A nanobody against a BglG transcriptional antiterminator from Catenulispora

The surface that the nanobody covers on this BglG transcriptional antiterminator from Catenulispora is assembled from short stretches of helix, adjoining loops and the tryptophan-rich end of the chain. It is largely nonpolar, with a few charged side chains. All structures and binding outcomes described here are computed, and none is measured.

The target, possibly a single domain of the protein, has the sequence: MPDTATWSNRLGSDHSEALANLVAGLTDHASAHRLGVSERTVQRRIRELMDWSSSANRMQLGHRAALAAVGDLSCLPLPRRRLPELPAGHTPDEAAMHLLRLLLADAAADRTLNMSASSIERRIRELMKLAGARSRAQLGWRATWWGWL

The starting nanobody has the sequence: QVQLVESGGGSVQAGGSLRLSCAASGKISDFKEMGWFRQAPGKEREGVAALLVRSGYSYYADSVKGRFTVSLDNAKNTVYLQMNSLKPEDTALYYCAAYTRVLRLRDLVSAPGYWGQGTQVTVSA

Structure prediction before any mutation:
Amino acid sequence: MPDTATWSNRLGSDHSEALANLVAGLTDHASAHRLGVSERTVQRRIRELMDWSSSANRMQLGHRAALAAVGDLSCLPLPRRRLPELPAGHTPDEAAMHLLRLLLADAAADRTLNMSASSIERRIRELMKLAGARSRAQLGWRATWWGWL
Amino acid sequence: QVQLVESGGGSVQAGGSLRLSCAASGKISDFKEMGWFRQAPGKEREGVAALLVRSGYSYYADSVKGRFTVSLDNAKNTVYLQMNSLKPEDTALYYCAAYTRVLRLRDLVSAPGYWGQGTQVTVSA
Repeated sequence: MPDTATWSNRLGSDHSEALANLVAGLTDHASAHRLGVSERTVQRRIRELMDWSSSANRMQLGHRAALAAVGDLSCLPLPRRRLPELPAGHTPDEAAMHLLRLLLADAAADRTLNMSASSIERRIRELMKLAGARSRAQLGWRATWWGWL
Repeated sequence: QVQLVESGGGSVQAGGSLRLSCAASGKISDFKEMGWFRQAPGKEREGVAALLVRSGYSYYADSVKGRFTVSLDNAKNTVYLQMNSLKPEDTALYYCAAYTRVLRLRDLVSAPGYWGQGTQVTVSA
């Protein structure tokens, strides 16, 4: 793993707070209100975070934020929020696990799985419901901490 | 029902290398993270390295970064710790542990998990 946690060691408070809100499932609008900045400013900070972490999408950013946190990211202001306890039997099946990996890889899931776009979107909604995730970033974050990824 | 058995410890001179193995058996399908820990006499147990089973992501304590490598052989259910450029301060009893969830290294040391009995590593000057 070259570059592990390198991007996260250089985060200032502004980016760390935007990232914390994102993985907590806040919309860009809600995050902007919480931080006292414009929505455009939140979106810019998230784009910079994605550039620094080499994330192709917000799910990757959430995943990589979780990896940085397991590697003891000292500059990320993670509140002492415990992840929700995962109910017994509340884990993805093999197909859902494969979809998670494709989403993380930013792969064309419809072509890879030979499924329609609407079928893929339905399965994504099911994954998000299973994870209790309100966004793709939160899905990547939670799936990492639950060992799905 | 789960067993973790460490091996590969021994004595070596500073600058030398050792490879530790931790063979897992029993109901191991739920493991999400595995790690290596060490405890020197008179010191607290500390995390050395850990690996997320699903992603293969590995991470290390600052004191061993660049010298130690953790890896997993899924076919053998065995995690390894390759230790290079060993120093006298690496002398400790090394433990393997496995967990059914993902935590940070500093949180893993005190978390509920499955533990091996340890293997001694001694590094002489």

Residues are numbered sequentially along each chain, without an antibody numbering scheme. At the outset, the binder's Lys32 in CDR1 rests on the target's Gly147. In CDR2, Arg54 lies against the target's Met97, Trp148 and Leu149, near the like charge of its Arg101, while Tyr57 covers the target's Met1 and Leu67, and Tyr59 its Val70 and Gly71. In CDR3, Val102 meets the target's Trp145, Arg104 its Ala69 and Val70, and Arg106 forms a salt bridge with its Asp72. Each design is made from, and compared with, the best one so far, called the template.

The first design pairs Y57V in CDR2 with L103V in CDR3, which probably leaves the binder holding the target far less tightly. In the template, Tyr57 lies against the target's Met1 and Leu67, whereas Leu103 only grazes its Val70 and Trp145. The variant has no reliable placement on the target. Losing the broad aromatic ring is a plausible cause, but the effects of the two replacements cannot be separated.

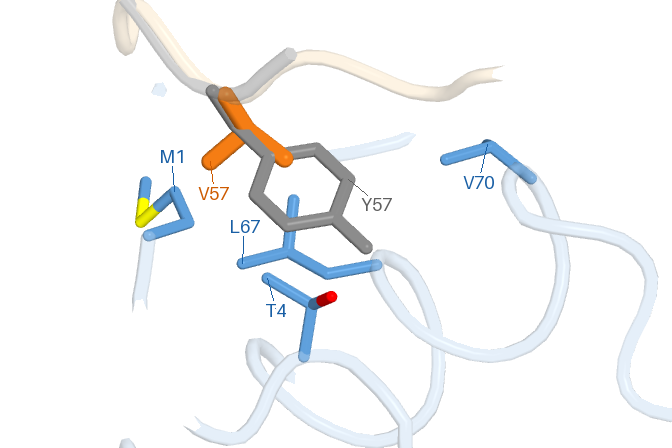
Y57V is shown with the variant laid onto the template's pose, the old side chain in gray, the new one in orange and the target's Met1, Thr4, Leu67 and Val70 in blue. Dashes in these pictures mark polar contacts in a single prediction; a bond that most other predictions lack is treated as absent in the text.

Within the binder, the E33T change in CDR1 increases its predicted affinity for the target. Neither glutamate nor threonine keeps a steady contact with the target here, and the binder's Arg54 ceases to rest on the target's Trp148, so the contacts do not explain the gain. An indirect effect on the shape or charge of the loop is possible. This design becomes the template.

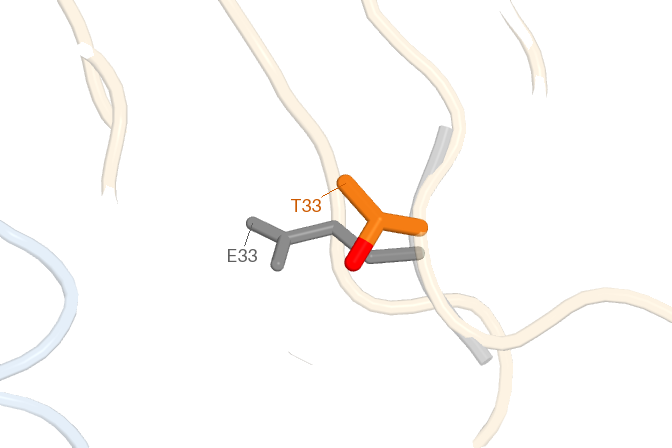
E33T is shown in close-up, with no target residue near enough to be drawn.

For T100D in CDR3, modelled binding is essentially unaffected. Aspartate, like the threonine before it, has no lasting contact with the target, which may be why the added charge is tolerated. The binder's Arg106 no longer lies against the target's Asp72, at no evident cost. The template keeps Thr100.

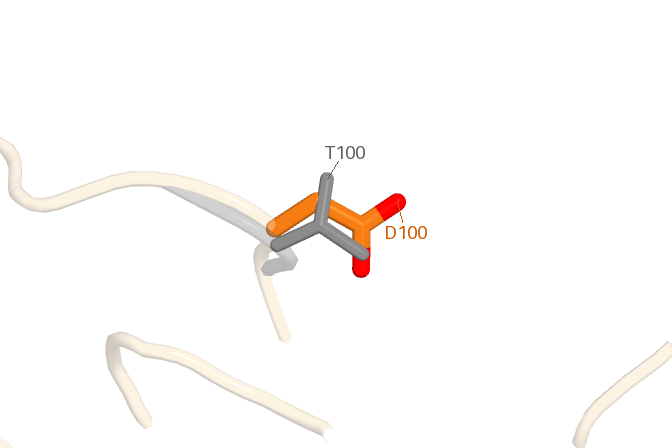
The close-up of T100D has no target residue within drawing distance.

Predicted engagement of the target strengthens in the design combining S55N in CDR2 with R104Q in CDR3. Ser55 only brushes the target's Leu67 and Leu149, but Asn55 rests on Leu149 and hydrogen bonds to its backbone. Gln104 preserves the arginine's contact with the target's Val70 and Trp145, and adds hydrogen bonds to the backbone of its Ala69 and to its Arg80.

The surrounding contacts also rearrange. The binder's Asp107 gains a salt bridge with the target's Arg80, while the binder's Arg106 gives up the target's Asp72 and now lies near the like charge of Arg80. The binder's Lys32 leaves the target's Gly147. A neutral amide plausibly suits the neighbourhood of an arginine better than another positive charge does, although neither replacement can take the credit alone. Both pass into the template.

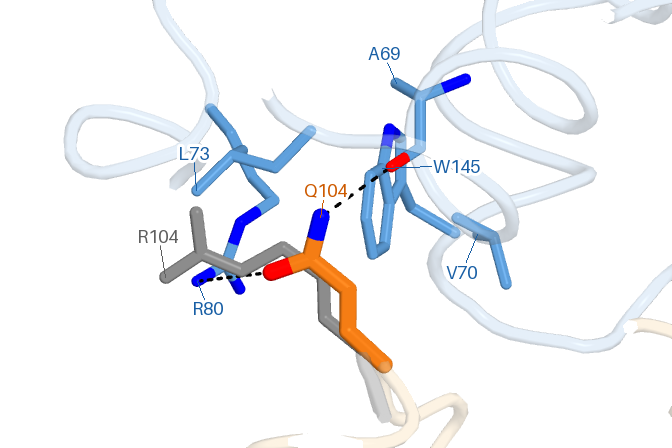
R104Q is shown among the target's Ala69, Val70, Leu73, Arg80 and Trp145.

With V102A in CDR3, the binder may well bind the target much less avidly. The branched side chain of Val102 fits against the target's Val70 and Trp145, and with alanine no dependable arrangement of the complex emerges. A lone methyl group is probably too small to fill this nonpolar space, and valine stays.

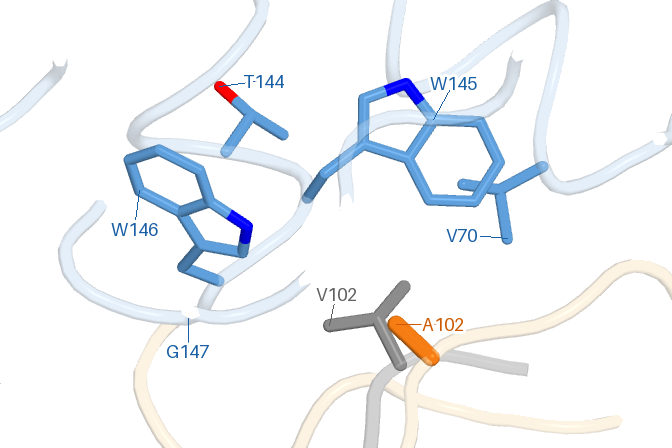
V102A is shown beside the target's Val70, Thr144, Trp145, Trp146 and Gly147.

Next to the template, the Y59W design is predicted to bind the target far worse. This CDR2 position covers the target's Val70 and Gly71 with either ring, but the salt bridge between the binder's Asp107 and the target's Arg80 disappears. The larger indole may shift the way the binder sits, keeping the local contact at the expense of a more distant one.

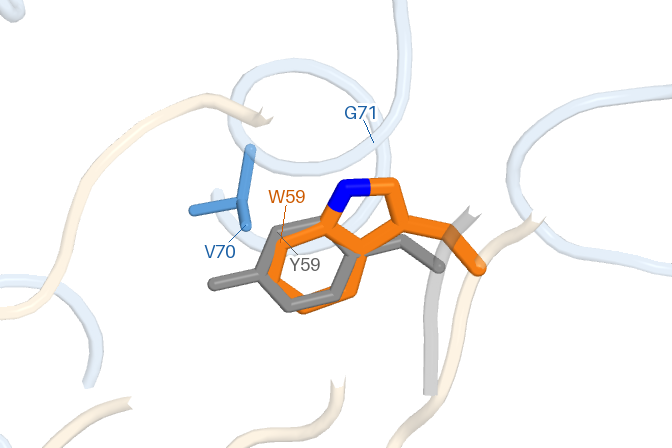
Y59W is shown against the target's Val70 and Gly71.

R101K in the binder's CDR3 probably leaves it binding the target about as tightly as before. The arginine has no persistent partner on the target, and the lysine only skims the target's Glu85. A replacement that conserves charge at the margin of the interface would be expected to matter little, and it is not carried forward.

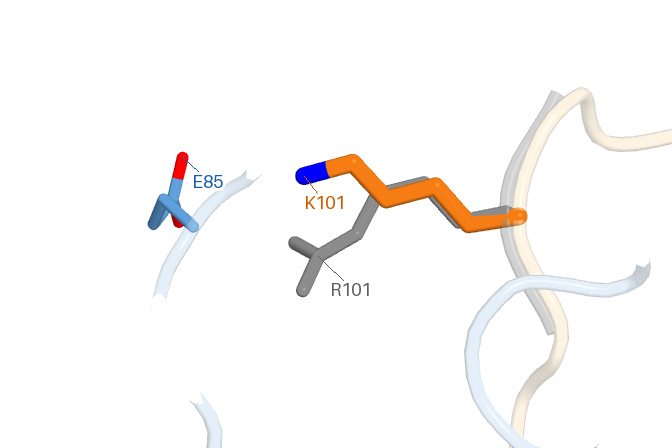
The binder's R101K is shown with the target's Glu85.

The D107F change in CDR3 greatly decreases the binder's computed affinity for the target. Asp107 forms the salt bridge with the target's Arg80, whereas the phenylalanine variant cannot be positioned with any certainty. A bulky, uncharged ring cannot stand in for a carboxylate, so the result suggests that this charge pair helps anchor the loop.

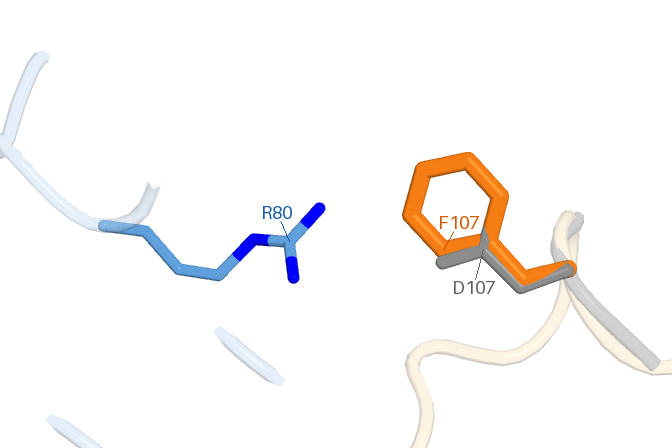
D107F is shown near the target's Arg80, with the variant laid onto the template's pose.

In the case of Y59N, predicted binding suffers severely. The binder's tyrosine spreads over the target's Val70 and Gly71, and with asparagine the complex has no well-defined geometry. Glycine, having no side chain, leaves backbone exposed for a flat ring to lie on, and a short polar amide is unlikely to provide the same cover.

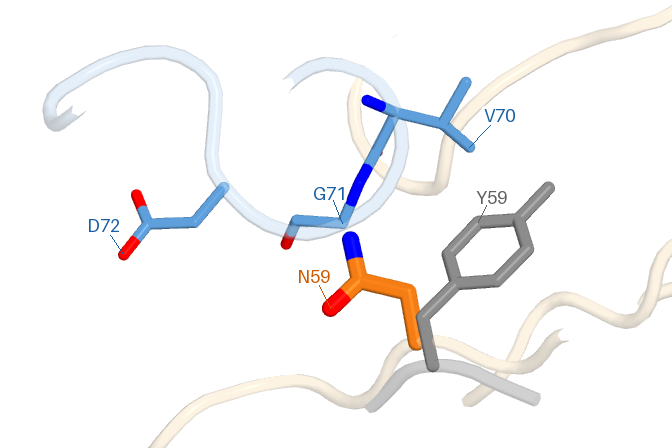
Y59N is shown with the target's Val70, Gly71 and Asp72, the variant being superposed on the template's pose.

Modelled engagement of the target wanes sharply in the design carrying N55R and L103M. Arg55 still lies against the target's Leu149, but it trades the asparagine's hydrogen bond to that residue's backbone for contact and a hydrogen bond with the target's His63. Met103 grazes the target's Val70, as leucine does, and also its Trp145, while the binder's Lys32 returns to the target's Gly147. The new contacts evidently do not compensate. The lost backbone bond may matter, but either replacement could be responsible.

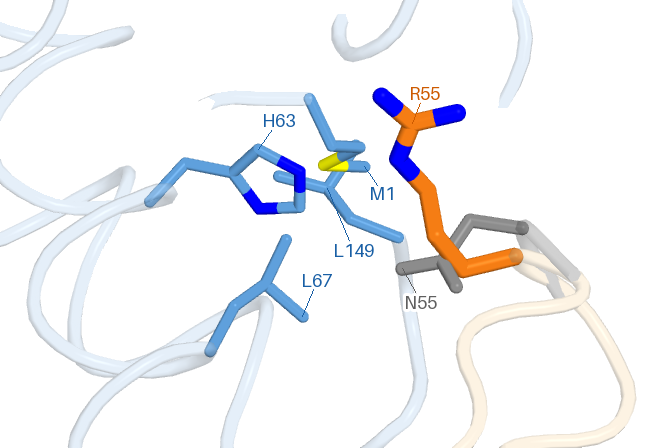
N55R is shown among the target's Met1, His63, Leu67 and Leu149.

With Y59V, the binder may well hold the target far less avidly. The tyrosine's contact with the target's Val70 and Gly71 gives way to a complex with no trustworthy orientation. Valine is nonpolar but short and branched, so hydrophobic character alone appears insufficient at this position.

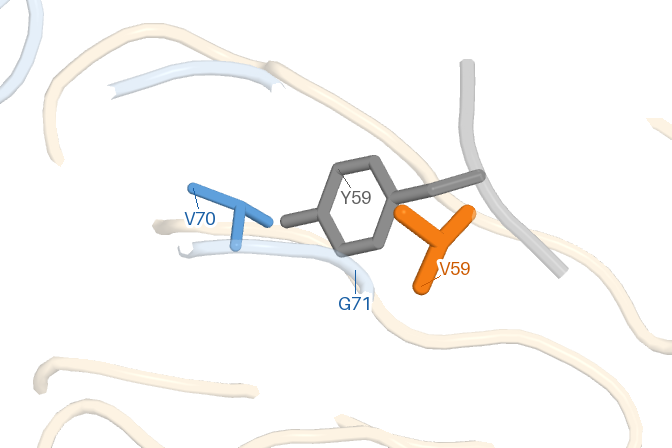
Y59V is shown next to the target's Val70 and Gly71.

Compared with the template, the design joining L52V in CDR2 to L103V is expected to bind much worse. At position 52, slight contact with the target's Leu67 and Val70 becomes slight contact with its Leu67 and Leu149, and position 103 continues to brush its Val70. The clearer change lies elsewhere, as the binder's Gln104 and Asp107 both lose their bonds to the target's Arg80. One or both leucines may support the loops in a way that the shorter valine cannot.

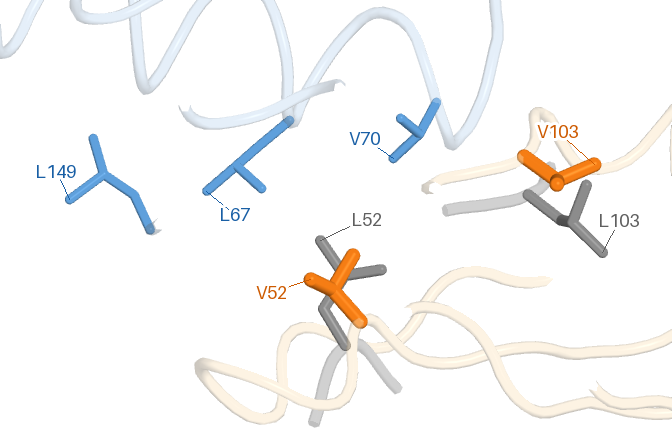
L52V and L103V are shown with the target's Leu67, Val70 and Leu149.

Together, L52V and V102E probably leave the binder attached far less tightly. In the template, Leu52 lightly touches the target's Leu67 and Val70, and Val102 sits against its Val70 and Trp145; the variant finds no convincing placement. Burying a carboxylate between nonpolar side chains is generally costly, which fits the sensitivity seen with V102A, although L52V may also contribute.

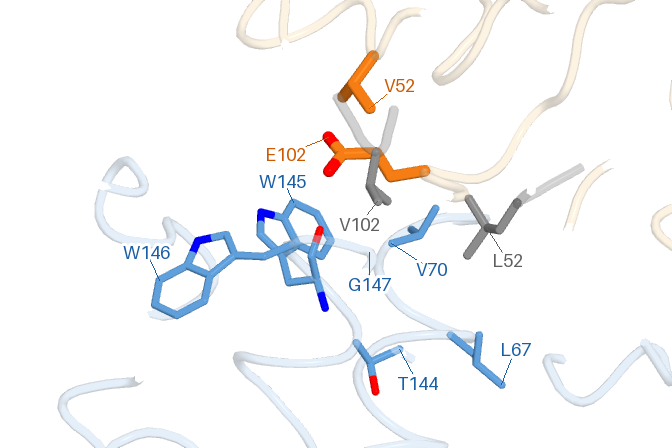
V102E and L52V are shown with the target's Leu67, Val70, Thr144, Trp145, Trp146 and Gly147.

Within CDR3, the Q104D change steeply lowers the predicted affinity. Gln104 lies on the target's Val70 and Trp145 and hydrogen bonds to its Arg80 and the backbone of its Ala69, whereas the aspartate variant has no reliable binding geometry. A negative charge might seem a good match for an arginine, but aspartate is shorter and cannot donate a hydrogen bond to a backbone carbonyl. The position seems to need both the reach and the amide of glutamine.

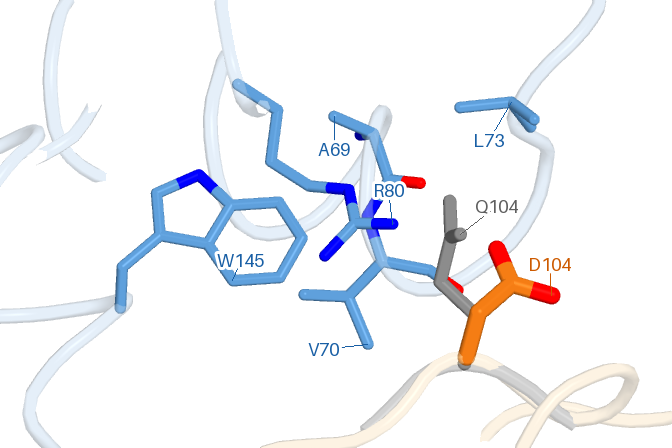
Q104D is shown on the template's pose, among the target's Ala69, Val70, Leu73, Arg80 and Trp145.

As for N55Q, computed binding suffers heavily. Like asparagine, glutamine rests on the target's Leu149 and hydrogen bonds to its backbone, but the binder's neighbouring Arg54 loses its own contact with that leucine. This small difference hardly accounts for so large a decline. The extra methylene may allow the hydrogen bond only at the cost of displacing the loop.

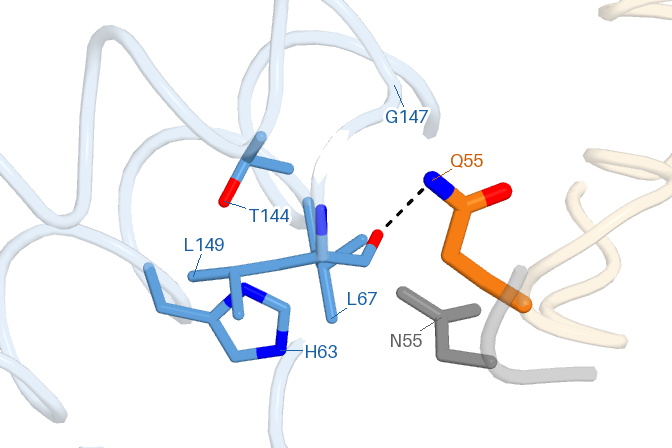
N55Q is shown with the target's His63, Leu67, Thr144, Gly147 and Leu149.

Engagement of the target by the L105F design is predicted to strengthen. Leu105 in CDR3 has no steady contact, whereas Phe105 forms a hydrogen bond from its own backbone to that of the target's Val70. The binder's Tyr59 now rests on the target's Leu67 and hydrogen bonds to its backbone, while the binder's Tyr57 loses such a bond. The binder's Lys32 also regains the target's Gly147. Because the new bond at position 105 involves the main chain, the ring probably acts indirectly, by settling the loop. This design becomes the template.

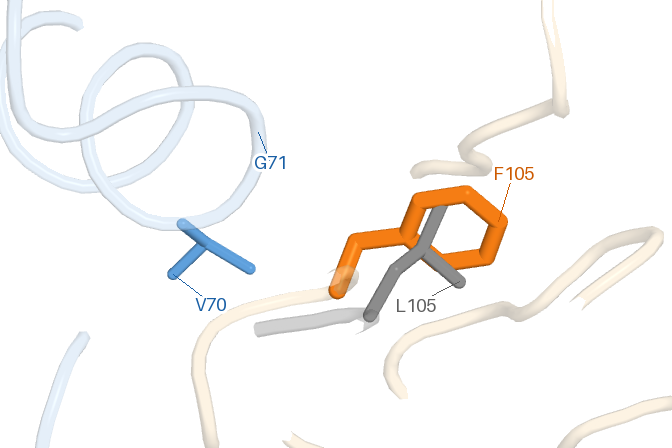
L105F is shown beside the target's Val70 and Gly71.

With Y59R, the binder may well bind the target much more weakly. Tyr59 now covers the target's Leu67, Val70 and Gly71 and hydrogen bonds to the backbone of Leu67, and the arginine variant has no credible placement. Despite its length and capacity for hydrogen bonding, a flexible, charged side chain seems a poor substitute for a ring on this nonpolar patch.

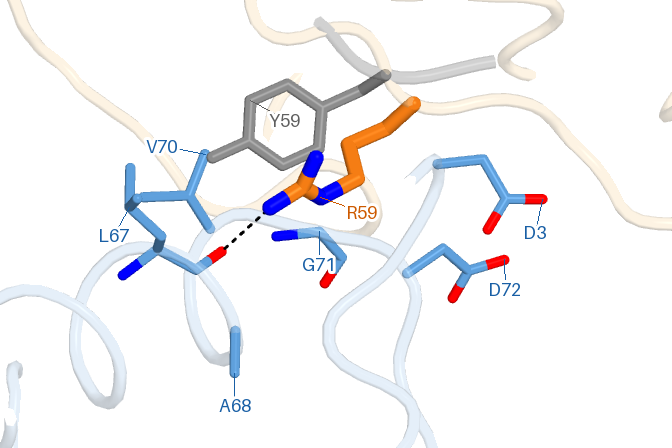
Y59R is shown with the target's Asp3, Leu67, Ala68, Val70, Gly71 and Asp72.

The best design overall therefore carries E33T, S55N, R104Q and L105F. It is predicted to bind far better than the starting nanobody, and its interface is modelled with confidence. Its sequence is: QVQLVESGGGSVQAGGSLRLSCAASGKISDFKTMGWFRQAPGKEREGVAALLVRNGYSYYADSVKGRFTVSLDNAKNTVYLQMNSLKPEDTALYYCAAYTRVLQFRDLVSAPGYWGQGTQVTVSA

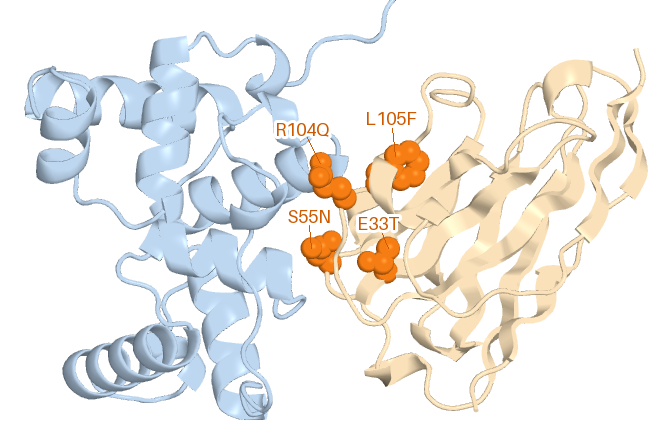
The whole final complex is shown with the target in pale blue, the binder in pale orange and the side chains that differ from the start as orange spheres.

For this target, the predictions favor closely fitted nonpolar contacts held in place by bonds to the target's backbone and its Arg80. The binder's position 59 is best served by tyrosine, covering the target's Leu67, Val70 and Gly71, and position 102 by valine against its Trp145. Position 104 suits glutamine, which in the best design touches the target's Leu73 and links its Ala69 backbone to its Arg80, while aspartate at 107 pairs with the same arginine. Asparagine at 55 fits the backbone of the target's Leu149, phenylalanine at 105 accompanies a backbone bond to its Val70, and threonine at 33 helps without steady contact. The interface is completed by the binder's Tyr57 on the target's Leu67, Arg54 on its Met97 and C-terminal residues, Lys32 on its Gly147, and the framework Lys65 in a salt bridge with its Asp3.

The predictions disfavor tryptophan, asparagine, valine or arginine at the binder's position 59, alanine at 102, aspartate at 104, phenylalanine at 107 and even the slightly longer glutamine at 55. Tyr57, Leu52 and Leu103 are prudently kept, and arginine at 55 and glutamate at 102 avoided, although that evidence comes only from paired replacements. The binder's positions 100 and 101 accept the replacements tried, with no predicted benefit.